A glutamate stands out among the leucines and aromatic rings of one binding site on the DUF4440 domain-containing protein from Francisella. It sits on a strand, with helices and loops completing the site. The binder is a nanobody, and every structure and binding effect described here comes from computation, not experiment.

Target, possibly one domain of the protein: MTFLSQTLLDLEKSLLSSKTRFDYKYMSEILTNDFREFGKSGKAYTKQDILQSLLSPIKINLEIINNSFKVNLLEEHIILVTYMTINKYNNQKHNRSSIWVGLNNKWKIKFHQGTTIEG

Starting nanobody: QVQLQESGGGLVQAGGSLRLSCAASGSLLDFWGAGWYRQAPGKEREFVAAIDQGGDTDYADSVKGRFTISRDNAKNTVYLQMNSLKPEDTAVYYCAVASTDSLFKSYWGQGTQVTVSS

A model of the two together, with the target as the first chain:
Amino acid sequence: MTFLSQTLLDLEKSLLSSKTRFDYKYMSEILTNDFREFGKSGKAYTKQDILQSLLSPIKINLEIINNSFKVNLLEEHIILVTYMTINKYNNQKHNRSSIWVGLNNKWKIKFHQGTTIEG
Amino acid sequence: QVQLQESGGGLVQAGGSLRLSCAASGSLLDFWGAGWYRQAPGKEREFVAAIDQGGDTDYADSVKGRFTISRDNAKNTVYLQMNSLKPEDTAVYYCAVASTDSLFKSYWGQGTQVTVSS
Repeated sequence: MTFLSQTLLDLEKSLLSSKTRFDYKYMSEILTNDFREFGKSGKAYTKQDILQSLLSPIKINLEIINNSFKVNLLEEHIILVTYMTINKYNNQKHNRSSIWVGLNNKWKIKFHQGTTIEG
Repeated sequence: QVQLQESGGGLVQAGGSLRLSCAASGSLLDFWGAGWYRQAPGKEREFVAAIDQGGDTDYADSVKGRFTISRDNAKNTVYLQMNSLKPEDTAVYYCAVASTDSLFKSYWGQGTQVTVSS
């Protein structure tokens, strides 16, 4: 796994970790101002929606499935990440995509979407 | 659209017990987890307890051994059993859940007052 790929993997893992995912300062810095998430229901969420509702420390029982993590460099500072997660409790799987943008030697997430994998 | 309603708060003497309930308008299986938080006058909101879909729990050090979080999926309800209550437990207690619809978005109830007198 390349240095860039490991960096993005660690960033995606930080969004699943109860220590960082619910930290207001961390999330405020890692999300772009125009961040959007499409939920599995089709509902759209903004950076403000997320920051107003942060919780700590609720556990999210999702793990990234080994060998599913792919990094696609679209431009020098624009990366598409795709991967699969599994819910450790009920074994439900999701395909996930994120857009990361490079700003001032830091990566920020611009977009996230998870889609449930149905049998 | 998620609606949460807390109940079970009230006035209790030190050493007493209360059980808080948080009824969700939908299935608890649609949440990554649930938790209880509290806010005393003039203080920031603080974590009390959390429970995930598998039943794993976590507690603030100040309540370990006295409070127990649990869930009843059939009733779509999360509970906080509070024993050996102390005046410093006085606060508004909030229920919160993290929806499986989003990695990031959570929902909060309106809160229920708990007052512990000496």

Residues are numbered sequentially along each chain, not by an antibody scheme. At the start, the nanobody's CDR3 loop lies against that glutamate, target E37, while CDR1, CDR2 and the framework meet nearby target loops. Every edit is to the nanobody, and each mutant is built from and compared with the incumbent, the best design so far.

## Mutant 1

What happens with D52E in CDR2 and D101G in CDR3? The pair is computed to be strongly unfavorable. D52 only grazes the target, but D101 hydrogen-bonds to the backbone of target K40 and S41 and the side chains of S41 and Y45. Glycine has no side chain for this, a plausible cause, though the mutant yields no reliable pose to inspect.

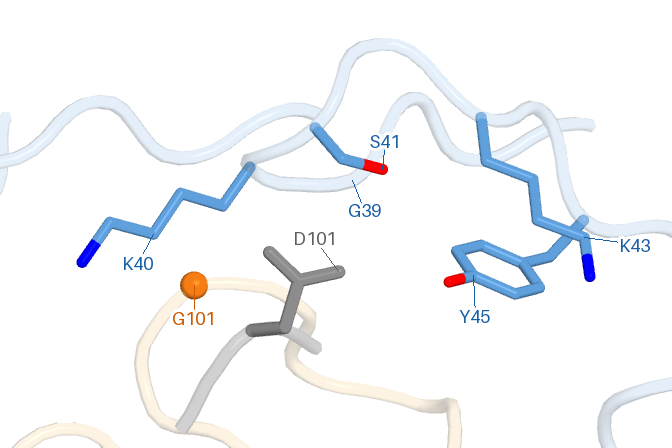
D101G near target G39, K40, S41 and Y45, with the old side chain gray, the new orange and the target blue. Only one of the repeated predictions is pictured each time, with dashes for its possible hydrogen bonds; the text goes by what most predictions agree on, which may be fewer bonds.

## Mutant 2

How do G54N in CDR2 and D101R fare? They are computed to be highly unfavorable, and the binder cannot be placed with confidence. G54 has little contact to lose. Arginine puts a long, positive side chain where a short acid accepts hydrogen bonds, which probably suits the target's K40–S41 loop poorly.

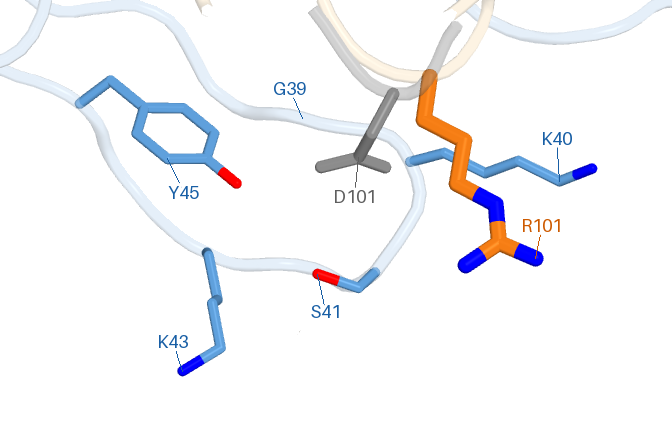
D101R beside target K40, S41 and Y45.

## Mutant 3

What about D101N with S106T, both in CDR3? This mutant is computed to be very unfavorable. Yet N101 keeps aspartate's hydrogen bonds, and T106 still meets target S53 and L55, adding a bond to the S53 backbone. The contacts do not explain the drop, though the lost negative charge may matter.

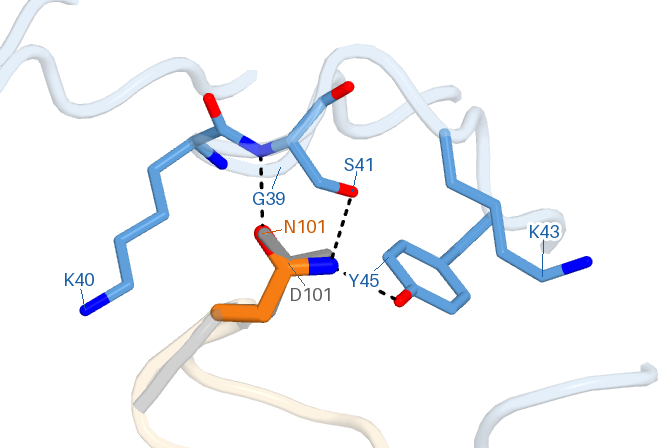
D101N with target K40, S41 and Y45.

## Mutant 4

Where do G33N in CDR1 and D52P lead? The change is computed to be unfavorable. N33 remains peripheral and P52 rests on target Y89, but binder Q53 loses its hydrogen bond to target N87, and framework Y37 and F47 lose packing against target L55 and P57. Both edits restrict the backbone, which may disturb these neighbors.

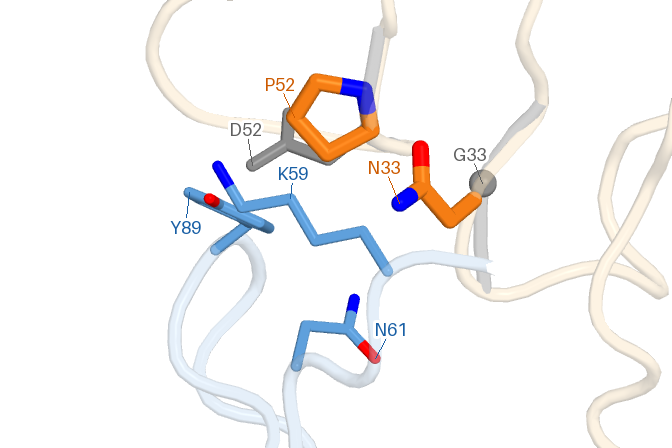
D52P and G33N near target K59, N61 and Y89, with the old binder laid onto the new pose.

## Mutant 5

What follows from L103V and F104R in CDR3? Together they are computed to be unfavorable. Valine still touches target L16 but no longer reaches R96 or H112. F104 nestles among target L15, M27, F35, E37, I50 and H112, whereas arginine packs only against I50. Its new salt bridge to E37 apparently cannot repay the lost nonpolar contact.

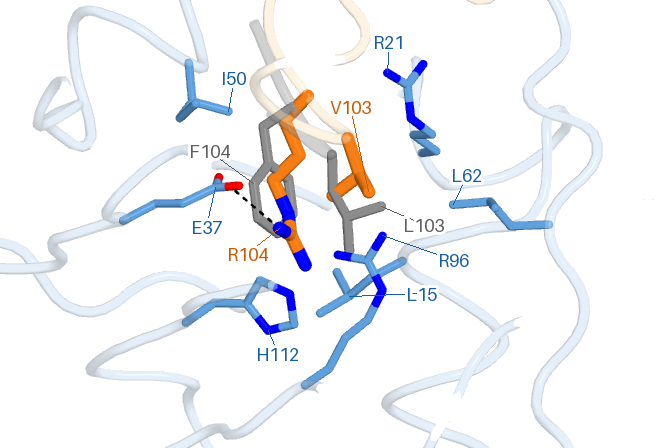
F104R and L103V among target L15, R21, E37, I50 and H112.

## Mutant 6

What is the effect of S102G in CDR3 with S106T? It is computed to be unfavorable. S102 hydrogen-bonds to target E37 and leans on Y45, while glycine offers just a backbone bond to E37. T106 loses the backbone bond to target S53 and the contact with L55. Binder L103 and F104 also give up some helix contacts, suggesting that the loop sits differently.

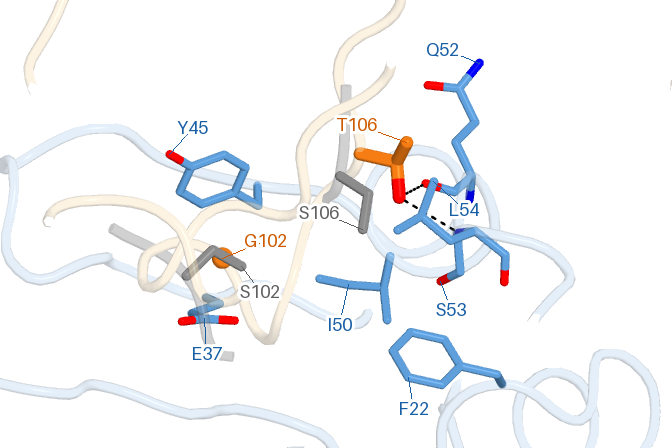
S106T and S102G near target E37, Y45 and S53.

## Mutant 7

How do V97I and Y107F in CDR3 compare with the incumbent? They are computed to be about neutral, so the incumbent stays. Before and after, position 97 merely brushes target L55 and position 107 brushes Y45. Conservative edits at such loose contacts probably have little to alter.

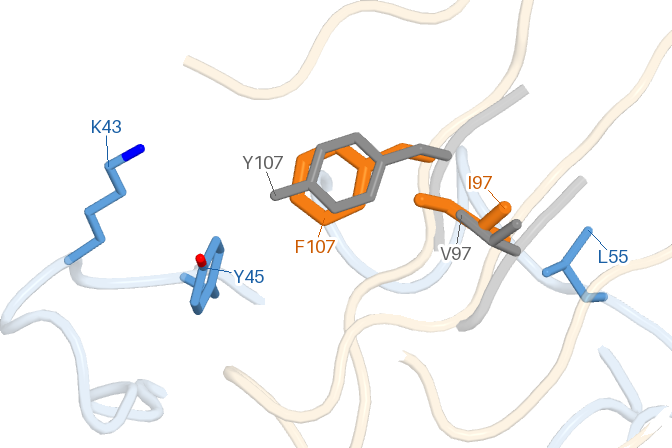
Y107F and V97I near target K43, Y45 and L55.

## Mutant 8

What do T100L and S102M do in CDR3? They are computed to be sharply unfavorable, leaving no dependable pose. The original hydroxyl-bearing residues hydrogen-bond to target K40 and E37, respectively. Larger, nonpolar side chains are unlikely to replace those bonds and may crowd this polar patch.

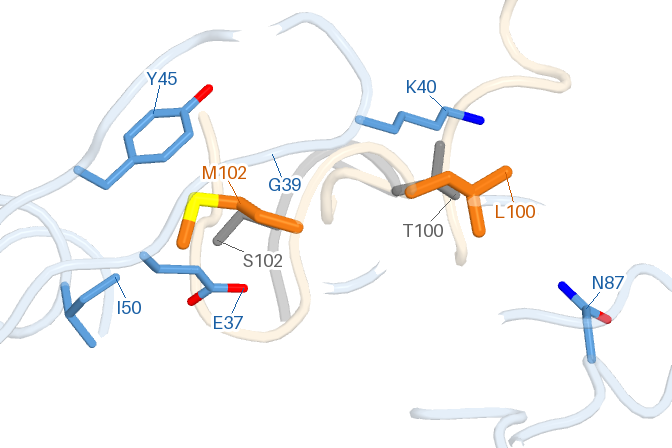
S102M and T100L beside target E37, K40 and Y45.

## Mutant 9

How does A98Y in CDR3 fare with S102D? This pairing is computed to be strongly unfavorable, and no trustworthy pose emerges. A98 lies just within reach of target L55 and I58, where tyrosine may be too large. Aspartate would also face target E37 with a like charge. Either could be responsible.

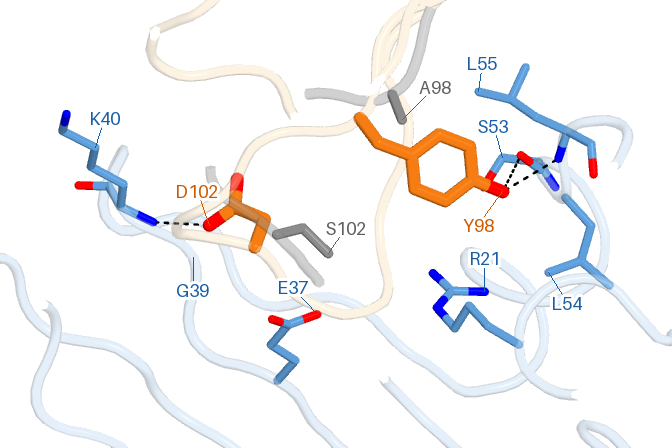
A98Y and S102D near target R21, E37, L54 and L55.

## Mutant 10

What comes of G54M and F104D? The combination is computed to be unfavorable. M54 gains contact with target Y89. D104 forms a salt bridge to target R21, but sits close to the negative E37 and abandons L15, M27, F35 and H112. With either charge tried at 104, a salt bridge seems a poor exchange for the ring.

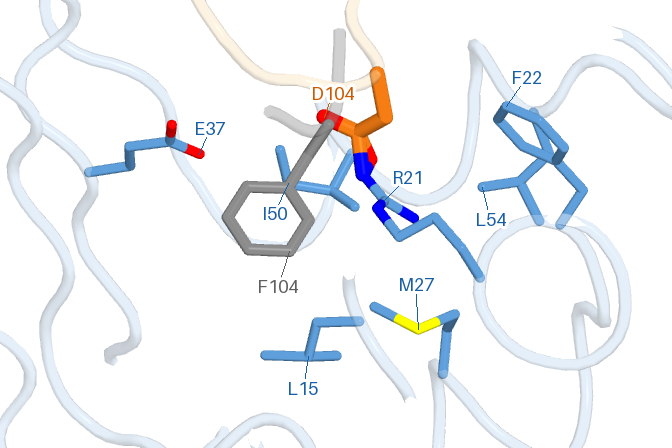
F104D among target L15, R21, M27, E37 and I50.

## Mutant 11

What happens in CDR2 with A50L and G54A? The edits are computed to make essentially no difference and are not kept. Position 50 stays at the fringe of target P57 and I58, and position 54 at the fringe of N61 and Y89. The added nonpolar bulk finds no real packing.

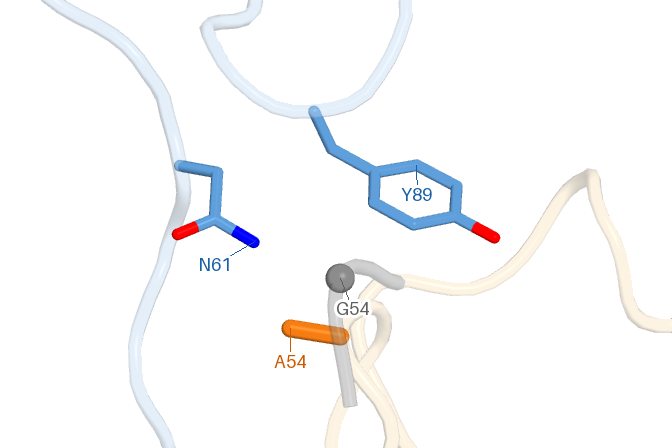
G54A near target N61 and Y89.

## Mutant 12

How about D101A and S106Y? These are computed to be highly unfavorable, with no convincing pose. Alanine cannot make aspartate's side-chain hydrogen bonds to the target's K40–S41 loop and Y45. Tyrosine may also be too bulky where S106 lies against target S53 and L55, and the two effects cannot be separated.

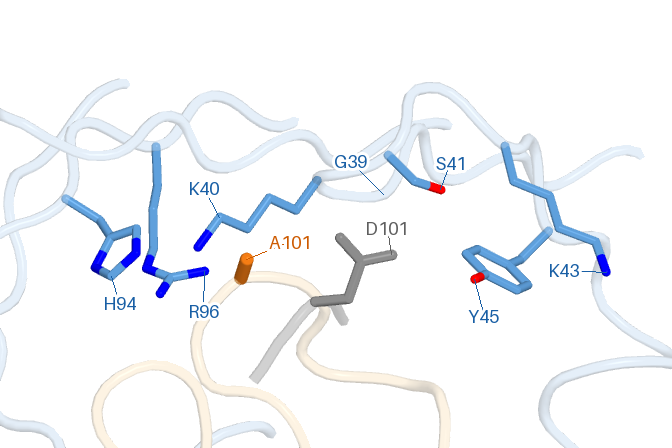
D101A beside target K40, S41 and Y45.

## Mutant 13

What results from A34W in CDR1 and S102K? The mutant is computed to be unfavorable. W34 finds no lasting contact. The pose shifts, and K102 reaches target L15, L16, R96 and H112, forming a salt bridge with E12 and a hydrogen bond with Y83. Meanwhile binder T100 loses its bond to target K40, and D101 loses its bonds to S41 and nears the like-charged E37. Those losses probably outweigh the gains.

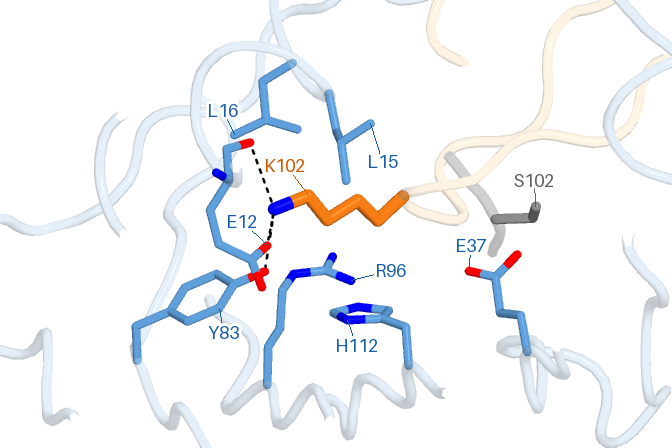
S102K with target E12, L16, E37 and Y83, the old binder laid onto the new pose.

## Mutant 14

How do W32F in CDR1 and A98V fare? They are computed to be favorable, and this mutant becomes the incumbent. F32 keeps tryptophan's contacts with target I60 and L62. V98 packs against target F22 and I58, where alanine hardly reaches the surface. Binder F104 also trades target L15 and M27 for partners including L16 and I60. Filling a nonpolar gap at 98 is a plausible gain, though neither edit is tested alone.

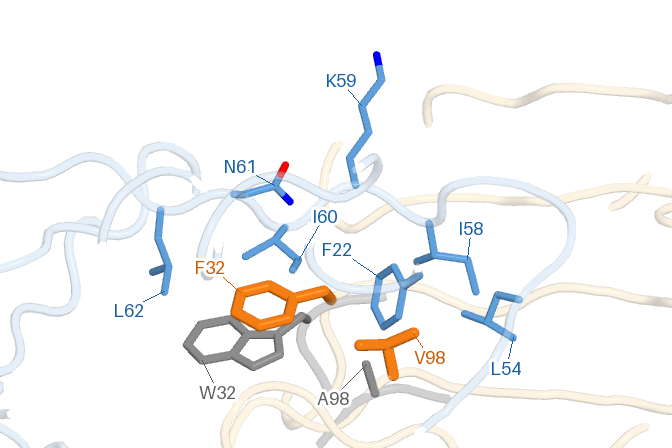
W32F and A98V against target F22, I58, I60 and L62.

## Mutant 15

What do Q53L in CDR2 and V98L do to the new incumbent? They are computed to be very unfavorable. L53 still touches target Y89 but forfeits glutamine's hydrogen bonds to N61 and N87. L98 keeps target F22 and I58 and adds I60. The lost polar bonds are the visible cost, although leucine could also fit less well at 98.

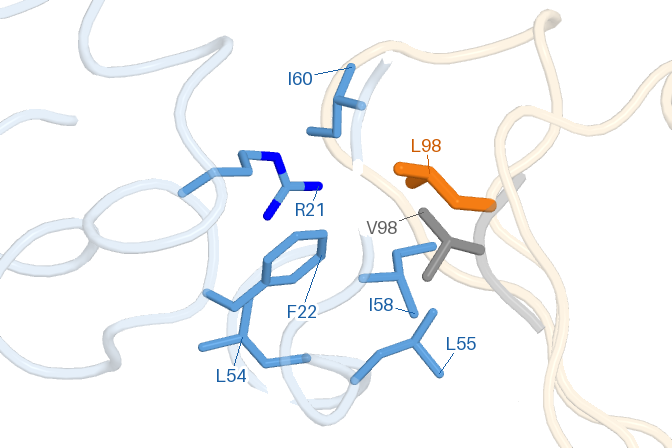
V98L near target F22, I58 and I60.

## Mutant 16

Where do L103Y and F104T leave the design? The result is computed to be unfavorable. Y103 hydrogen-bonds to target E12, Y83 and H112, exchanging contacts with F35 and I50 for L15 and L16. T104 bonds to target R21 but loses the ring's packing on L16, I60 and L62. The extra hydrogen bonds seem not to compensate.

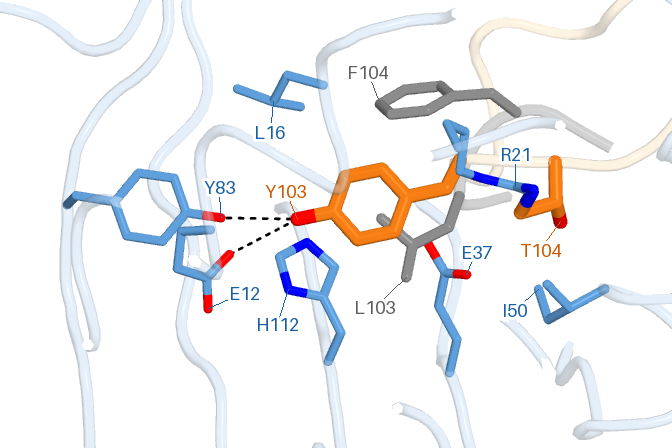
L103Y and F104T among target E12, L16, R21, Y83 and H112.

## Mutant 17

What happens when F32W restores the original tryptophan alongside L103Q? The pair is computed to be strongly unfavorable. W32 retains target I60 and L62 and adds N87. Q103 hydrogen-bonds to target R96 and H112 but leaves F35 and I50, while binder F104 slips off L16 and L62. Burying an amide in leucine's place may be costly, and the reversal at 32 may contribute.

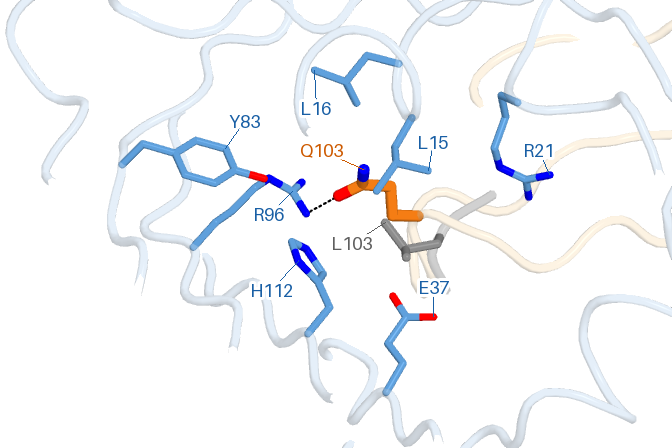
L103Q near target L16, E37, R96 and H112.

## Mutant 18

How do D101E and F104M turn out? They are computed to be sharply unfavorable. Glutamate preserves the charge and the bonds to target S41 and Y45, but its side chain misses the K40 backbone. Methionine keeps target R21 and I60 while losing L16 and L62. These modest losses only partly explain the drop, hinting that exact shape matters.

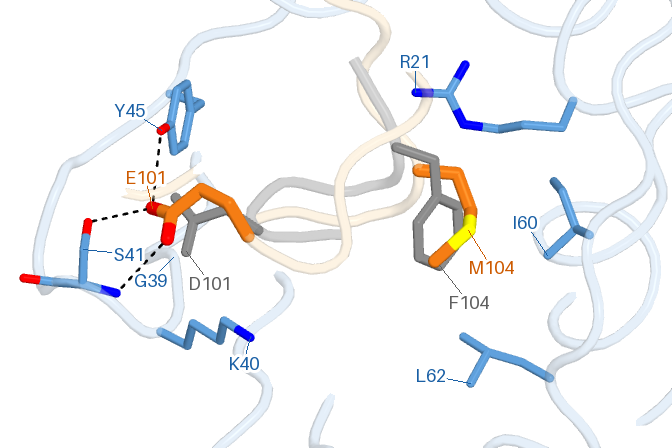
D101E and F104M with target R21, K40, S41, Y45 and I60.

## Mutant 19

What is the effect of G54D in CDR2 with K105Y in CDR3? It is computed to be favorable, and both edits are kept. D54 forms a salt bridge with target K59, which glycine cannot offer. K105 touches target D49 and Q52, whereas tyrosine spreads across Y45, D49 and S53. The pose shifts, and framework N73 gains a hydrogen bond to target Y89. Charge pairing and broader packing may both help.

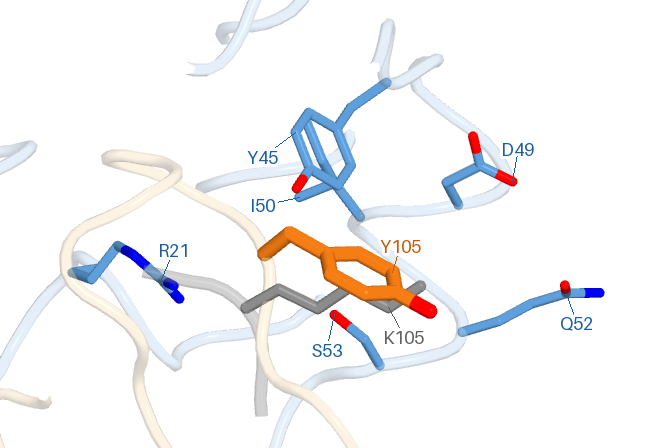
K105Y beside target Y45, D49 and S53.

## The best design

Mutant 19 is the best overall, carrying W32F, G54D, A98V and K105Y. It is computed to be far more favorable than the start, with a confidently predicted interface.

Final nanobody: QVQLQESGGGLVQAGGSLRLSCAASGSLLDFFGAGWYRQAPGKEREFVAAIDQDGDTDYADSVKGRFTISRDNAKNTVYLQMNSLKPEDTAVYYCAVVSTDSLFYSYWGQGTQVTVSS

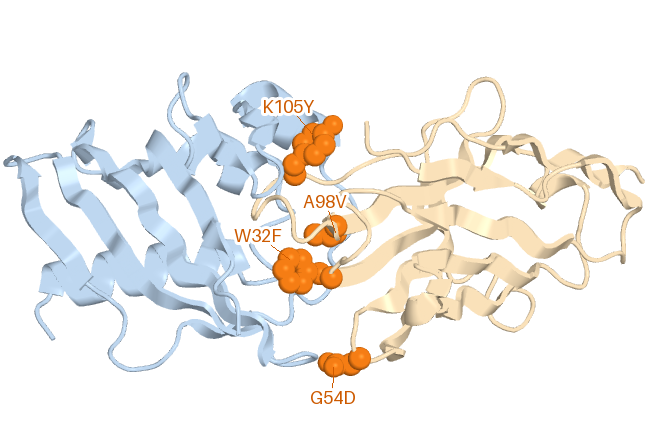
The final complex, with the target pale blue, the binder pale orange and side chains that differ from the start as orange spheres.

## What this target wants

Because the edits come in pairs, preferences at single positions remain inferences. The predictions favor a CDR3 core left intact. On its polar side, binder T100, D101 and S102 supply short hydrogen-bonding side chains for target K40, S41, Y45 and E37. Every mutant replacing D101 fares far worse, even with asparagine or glutamate. On its nonpolar side, L103 and F104 supply a leucine and an aromatic ring for target L15, L16, M27, F35, I50 and H112.

Around that core, the predictions favor phenylalanine at binder position 32 against target I60 and L62, valine at 98 against F22 and I58, aspartate at 54 opposite K59, and tyrosine at 105 beside Y45. They also favor keeping binder Q53 for target N87, and a small S106 that, with framework Y37 and W108, covers target S53 to S56.

The predictions argue against lengthening or removing the side chains at 100 to 102, and against trading nonpolar packing at 103 and 104 for salt bridges or hydrogen bonds.